User: How does this starting nanobody sit on its target, a bacterial mannose-6-phosphate isomerase?

Nanobody: EVQLLESGGGEVQPGGSLRLSCAASGFTLDTFFSSWYRQAPGKQREWVSVINSGGKIRYAESVKGRFTISRDNAKNTLYLQMSSLRAEDTAVYYCAKVTWEGDRLEAYWGQGTLVTVKP

Target: MTHPINIDEKFSKFSEHWRPKIVAQLNGQDFKLAKIKGEYPFHAHQGEDEMFFCWKGEFILDFEAGESVPVKAGECIVVPKGIRHRPRADEECHIFLIEPQGVKNNGDAVVDAVYDAPMGEWV

Predicted structure:
């Protein structure tokens, strides 16, 4: 028996930034929640596209050429595989990440421990 | 149909120069940015350089001062002029174009061209 997942309730259960938590899986994809603040390292996912969905707040998705795409609450964007990008947010932003199971969120980047989130963590 | 075709790779001595080209077909002028990547044997693909629609250019630190990205919009062609080549520049070089297609980003990749820097 499936009960509805309350997204705000799930967000209330963790406080870490840059530590995505799985809330659901569908068709081989993870639906992850993340709290973000500050700037993530530039990275790319060589084998998969990645969707960012802004739940609360706003963030900016930077590309290496200096382009920036703001993403406000209720908006989403898909980054094609292989393309370097980074999310950043001046104030804490709540987002969904949608991507295949088993993907490490820092992609091909070597990162500090604060950005090196474990795979497969549920909330 | 959008296609990218790299050319200009080959063997070169250390300190030598090559110019890579990336000819695009099927594109409109809707490019968000264009870039060069490379992949050495046994390594992950790495970013080399990028030029955006406004002409802003960036380089990876490892190639800054030695490589020059440019484009010719009339020929729909992206270039990478490589000079002072070193053994560590040996790789397959790929061009990529990222475009807006409506409200969706799309990335297009070429097949790659091999650059070998020999002793």

Reply: It covers two stretches of the target. Around target residues 63–69, binder Phe32 and Phe33 in CDR1 rest against target Phe63 and Glu67. In CDR2, binder Asn52 hydrogen-bonds to target Glu67 and the Ala65 backbone, and binder Arg58 to the target's Glu64 backbone. Around target residues 80–84, the binder's CDR3 residues Val98, Leu105 and Ala107 cover the target's Pro80 and Ile83, with framework residues Tyr37, Trp47 and Trp109 alongside.

Numbering is sequential along each chain rather than by an antibody scheme. Every structure and binding verdict here is a prediction from a modeled interface, not a measurement.

User: Taking that nanobody as the parent sequence, what does N52H/S53H do?

Reply: The candidate underperforms in silico. Binder His52 keeps the hydrogen bond to target Glu67 but loses the one to the Ala65 backbone. Binder Ser53 only grazes the target, and His53 finds no lasting contact. The ring at 52 may be unable to match the geometry of asparagine's compact amide.

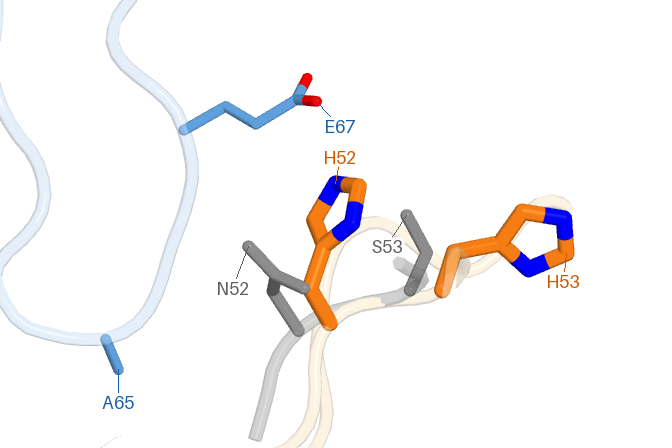
Binder N52H/S53H near target Ala65 and Glu67, with old side chains gray, new ones orange and target residues blue. The close-ups each come from a single predicted structure, whose polar contacts are dashed; the text goes by what most predictions agree on, which may be fewer bonds.

User: What about F33Y/N52M?

Reply: This pair is predicted to be strongly deleterious. No reliable pose emerges, so any explanation is inference. Tyrosine adds a hydroxyl where binder Phe33 meets the nonpolar target residues Phe63 and Ile83, while methionine lacks the amide behind binder Asn52's hydrogen bonds.

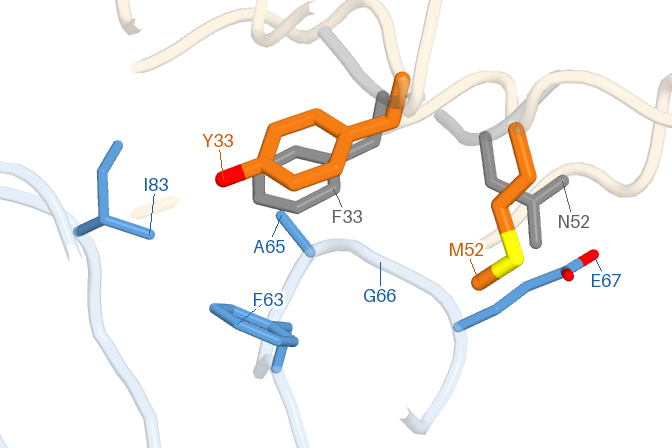
Binder F33Y/N52M with target Phe63, Ala65, Glu67 and Ile83.

User: How does N52H/K56E fare?

Reply: It underperforms the parent sequence in silico. Binder His52 lies against target Ala65, Gly66 and Glu67 without asparagine's hydrogen bonds. Binder Glu56 gives up lysine's faint touch on the same loop, and its negative charge may be unwelcome near the target's glutamates.

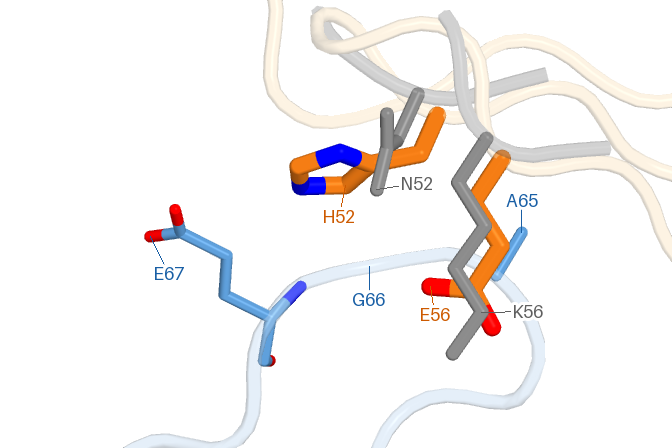
Binder N52H/K56E beside target Ala65, Gly66 and Glu67.

User: And E106D/A107R, in CDR3?

Reply: The predicted effect is strongly deleterious, and the complex cannot be modeled with confidence. In the parent sequence, binder Glu106 hardly reaches the target, whereas Ala107 fits against target Pro80 and Ile83. A long, charged arginine plausibly crowds that nonpolar spot, though its effect is not isolated.

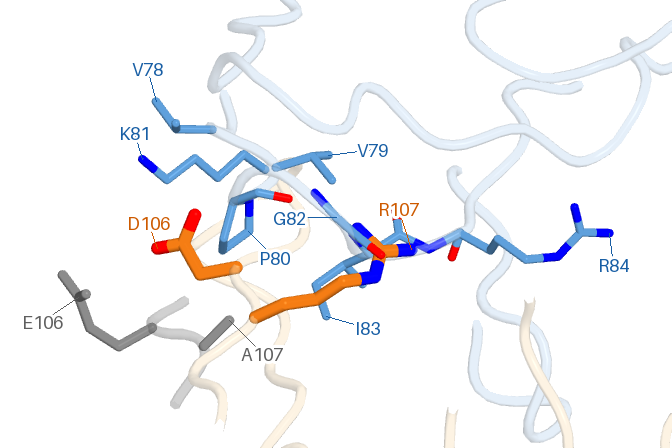
Binder E106D/A107R laid onto the earlier design's pose, near target Pro80, Lys81, Gly82 and Ile83.

User: What happens with F32S/V50A?

Reply: This candidate outperforms in silico and becomes the parent sequence. Binder Ser32 surrenders phenylalanine's packing against target Phe63, Glu67 and Val69. However, binder Ala50 touches target Glu64 as well as Ala65, and binder Lys56 and Arg58 settle onto that alanine as Phe33 leaves it. A smaller residue at 50 may let CDR2 sit closer, although the two substitutions cannot be credited separately.

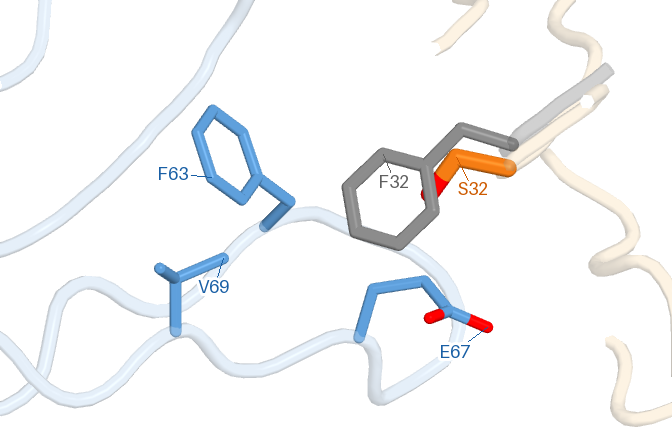
Binder F32S with target Phe63, Glu67 and Val69.

User: From there, what does A50V/W100Y do?

Reply: It underperforms by a wide margin in silico, with no dependable pose. Valine restores a branched side chain where binder Ala50 meets target Glu64 and Ala65, and tyrosine shrinks the ring that binder Trp100 lays on target Val69. Either could disturb the fit.

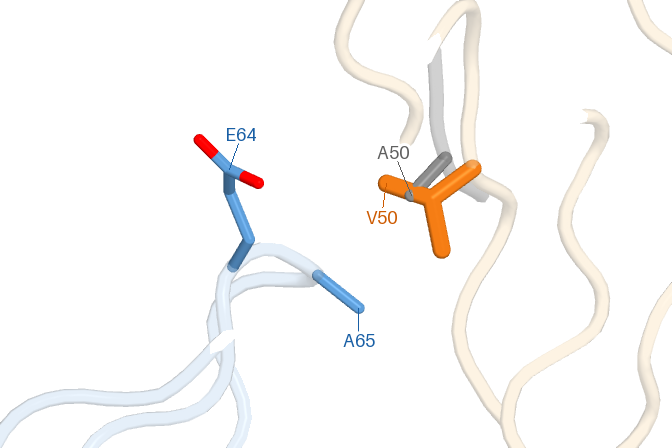
Binder A50V beside target Glu64 and Ala65.

User: How about K56H/A107S?

Reply: These substitutions are predicted to be strongly deleterious. Binder Lys56 lies along target Ala65 and Gly66, which the shorter histidine scarcely reaches. Binder Ser107 retains alanine's contacts with target Pro80 and Ile83, but brings a hydroxyl to a nonpolar surface. Lost packing and an unpaired polar group could both contribute.

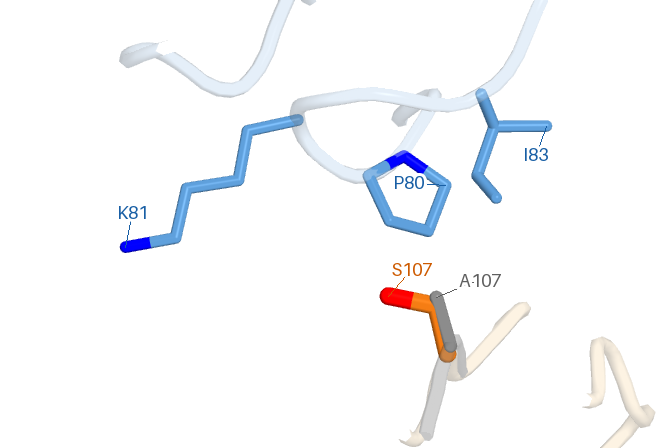
Binder A107S with target Pro80, Lys81 and Ile83.

User: What is the prediction for S32L/N52H?

Reply: The candidate heavily underperforms in silico. Binder Leu32 gains packing against target Glu67, but His52 again lacks the bond to the target's Ala65 backbone. Nearby, binder Ala50 loses target Glu64, and binder Lys56 loses target Ala65. Histidine at 52 has now accompanied a decline with three different partners, which suggests it is a shared cause.

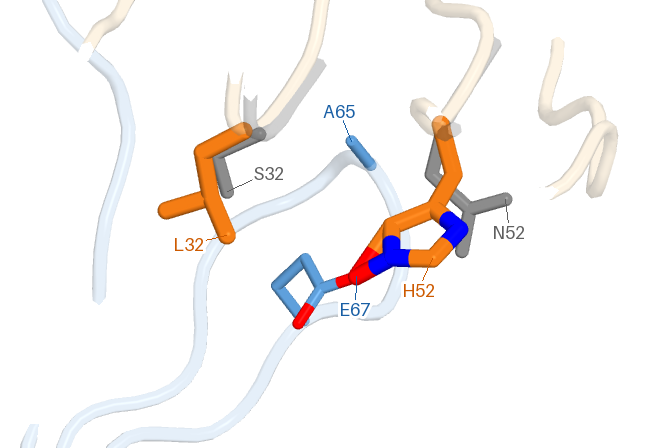
Binder S32L/N52H near target Ala65 and Glu67.

User: And S32G/A50V?

Reply: The pair is predicted to be highly deleterious. Binder position 32 stays marginal, and Val50 touches the same target residues as alanine. The losses lie nearby: binder Asn52 no longer hydrogen-bonds to target Glu67, and binder Lys56 and Arg58 come off target Ala65. Valine may hold CDR2 away, while glycine may loosen CDR1.

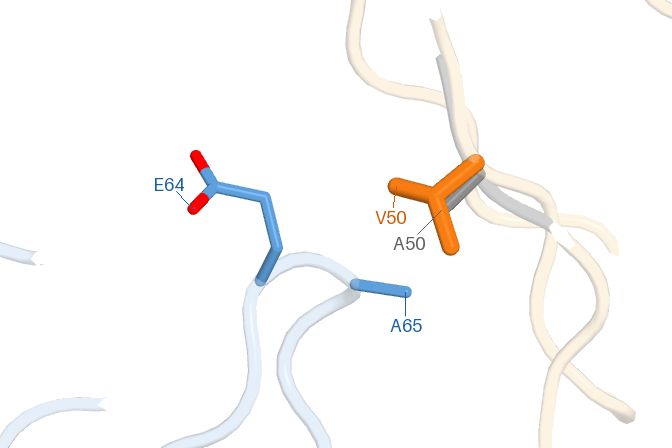
Binder A50V with target Glu64 and Ala65.

User: What does F33M/E106M give?

Reply: It underperforms in silico. Binder Met33 keeps target Phe63 and picks up Ala65, but lacks the ring's contacts with target Glu67 and Ile83. Binder Asn52 also loses its bond to that glutamate, while position 106 remains peripheral. The broad phenyl ring seems better at bridging the two target stretches than a flexible chain.

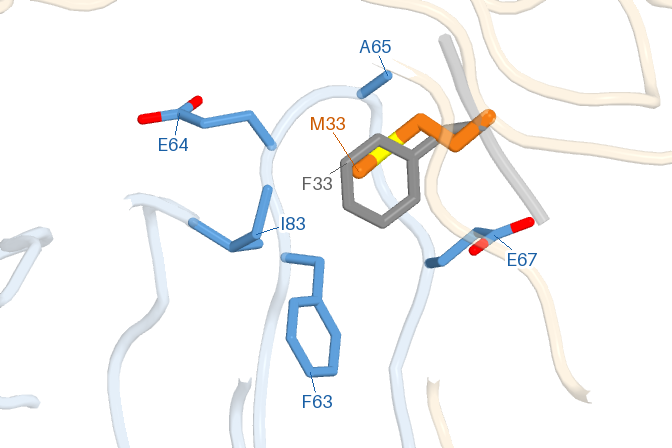
Binder F33M among target Phe63, Ala65, Glu67 and Ile83.

User: How does S32Y/R58T compare?

Reply: It is predicted to be beneficial, so both substitutions join F32S/V50A's Ala50 in the new parent sequence. Binder Tyr32 packs against target Glu67, which serine only brushes. Binder Thr58 keeps arginine's contact with target Ala65 and adds a hydrogen bond to its backbone, a role suited to a short hydroxyl side chain. Binder Leu105 also gains target Ile77. The benefit could come from either substitution or both.

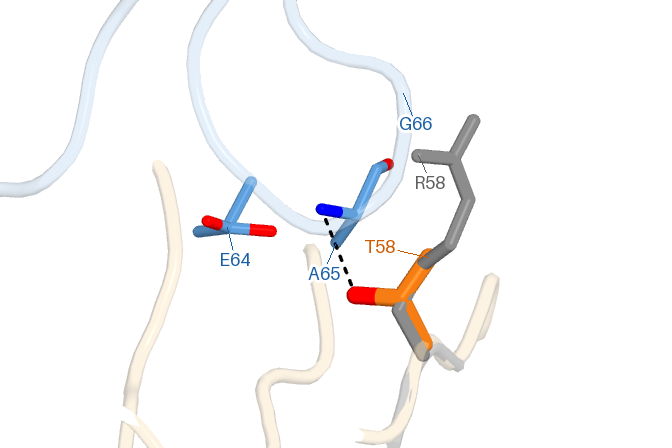
Binder R58T beside target Glu64, Ala65 and Gly66.

User: What about A50V/T58N?

Reply: This candidate underperforms the new parent sequence in silico. Binder Asn58 bonds to the backbone of target Glu64 instead of Ala65. Binder Val50 adds contact with target Ala65, but binder Phe33 loses target Glu67. Each return to valine has accompanied a decline, which points toward alanine at 50 without isolating it.

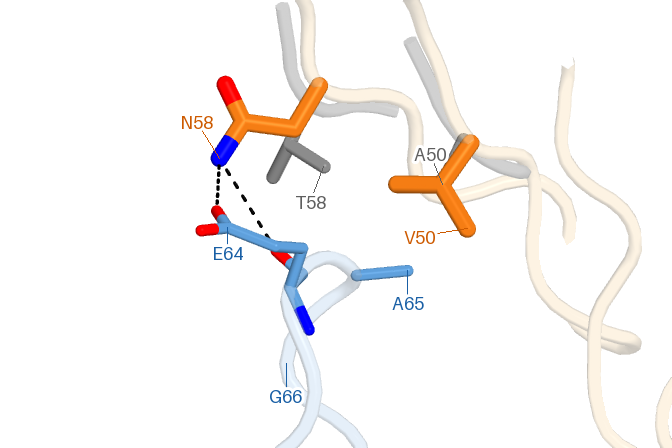
Binder A50V/T58N near target Glu64, Ala65 and Gly66.

User: And T58V/E106L?

Reply: The change is predicted to be neutral, and the parent sequence stays. Binder Val58, lacking a hydroxyl, trades the bond to target Ala65 for packing on Glu64, while binder Leu106 remains at the fringe. Binder Asn52 loses its bond to target Glu67, but binder Tyr32 gains one to that residue's backbone. Such shifts may offset each other, so neither lost bond appears indispensable.

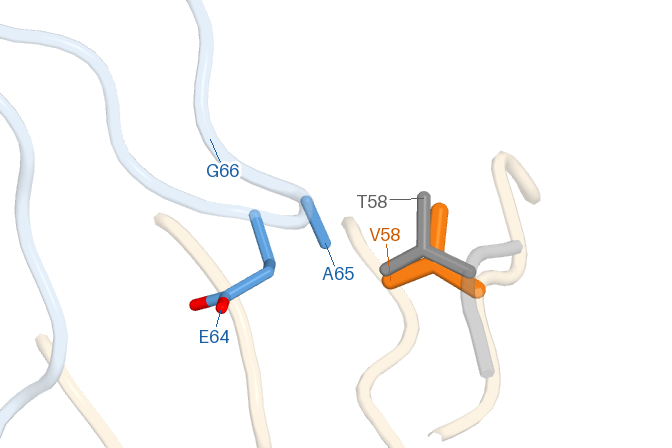
Binder T58V with target Glu64, Ala65 and Gly66.

User: What happens with Y32R/N52F?

Reply: In silico it underperforms severely, and its placement is too uncertain to read contacts. Arginine replaces the binder ring that rests on target Glu67. Phenylalanine at 52 is bulkier than asparagine and its side chain cannot hydrogen-bond, probably a poor match for the exposed backbone and glutamate there.

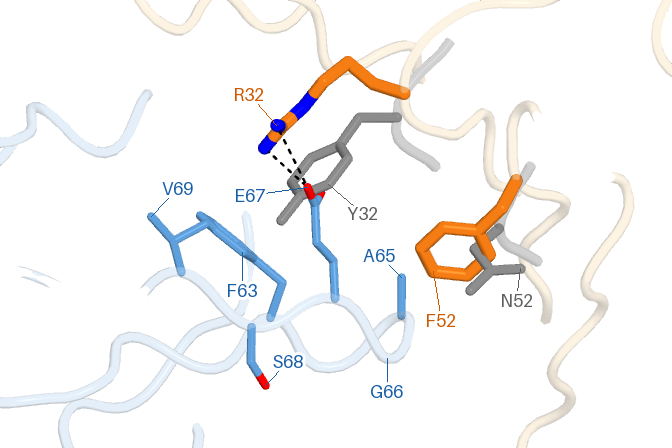
Binder Y32R/N52F near target Phe63, Ala65, Glu67 and Val69.

User: How does Y32G/F33Q do?

Reply: It is predicted to be strongly deleterious. Binder Gly32 barely reaches target Glu67. Binder Gln33 bonds to the target's Glu64 backbone and touches Ala65, but abandons target Phe63 and Ile83. Binder Asn52 also loses its bond to target Glu67. A new polar contact apparently cannot make up for removing both aromatic rings.

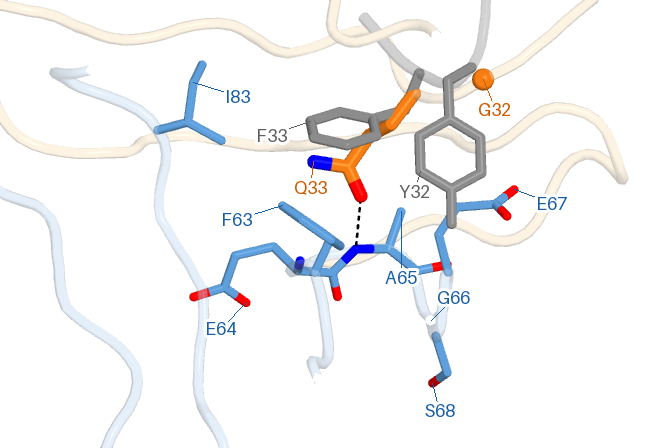
Binder Y32G/F33Q with target Phe63, Glu64, Ala65, Glu67 and Ile83.

User: What about N52T/L105Y?

Reply: This candidate falls far short, underperforming in silico with no trustworthy pose. Threonine may be too short to reproduce binder Asn52's bonds. Tyrosine may be too large or polar for binder Leu105's place against target Phe63, Ile77 and Pro80.

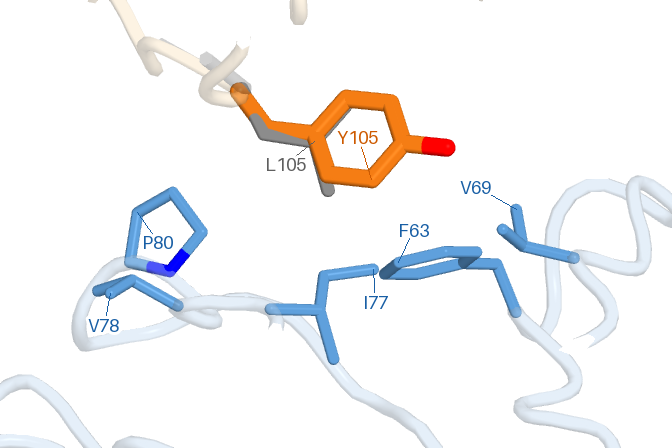
Binder L105Y among target Phe63, Val69, Ile77 and Pro80.

User: And T58F/L105V?

Reply: The prediction is strongly deleterious, and the binding geometry is unresolved. Phenylalanine might crowd the spot where binder Thr58 meets target Ala65, while valine might not reach across the hydrophobic patch under binder Leu105. There are no reliable new contacts to distinguish these explanations.

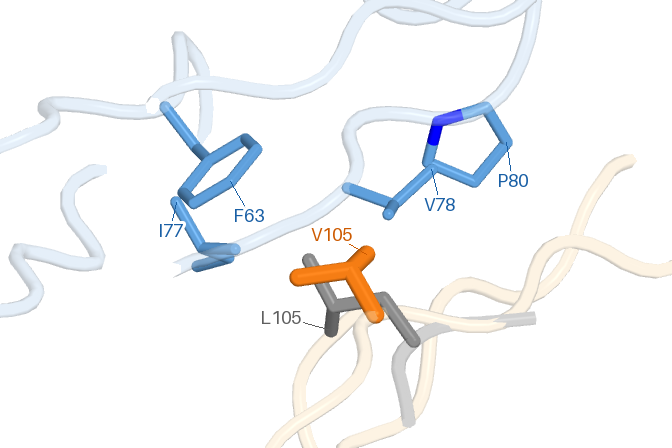
Binder L105V with target Phe63, Ile77, Val78 and Pro80.

User: Which design comes out best, and what does this target want from a binder?

Reply: The best carries F32Y/V50A/R58T relative to the start, which it greatly outperforms in silico, and its interface is modeled with confidence.

Final sequence: EVQLLESGGGEVQPGGSLRLSCAASGFTLDTYFSSWYRQAPGKQREWVSAINSGGKITYAESVKGRFTISRDNAKNTLYLQMSSLRAEDTAVYYCAKVTWEGDRLEAYWGQGTLVTVKP

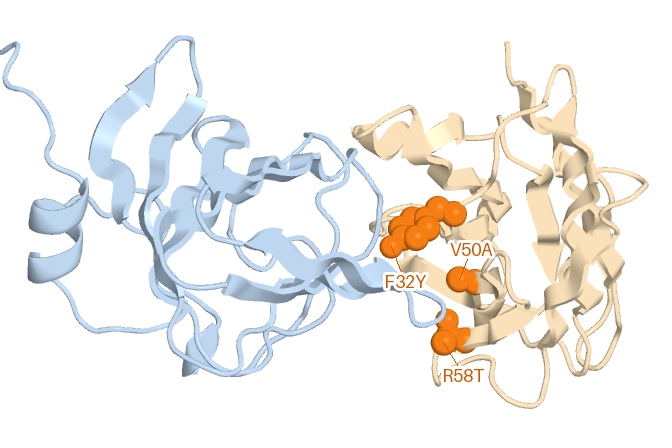
The whole final complex, with the target pale blue, the binder pale orange and side chains that differ from the start as orange spheres.

Along the target's Glu64–Glu67 stretch, the predictions favor a close fit with compact hydrogen-bonding groups. On the binder, that means asparagine at 52, alanine at 50 and threonine at 58, where the similarly sized valine also appears tolerated. Binder Tyr32 and Lys56 supply packing alongside.

On the target's hydrophobic surface of Phe63, Val69, Ile77, Pro80 and Ile83, they favor nonpolar side chains of matching size: binder Phe33 bridging the two stretches, Leu105, a small Ala107, and Val98 and Trp100. Framework residues Tyr37, Trp47 and Trp109 complete the modeled interface, while binder position 106 makes little contact.

Because all substitutions come in pairs, these preferences are inferences. With that caution, the predictions favor avoiding replacements for binder Asn52 or Phe33, extra bulk at 50, a large ring at 58, resizing at 105, and polar or charged side chains at 107.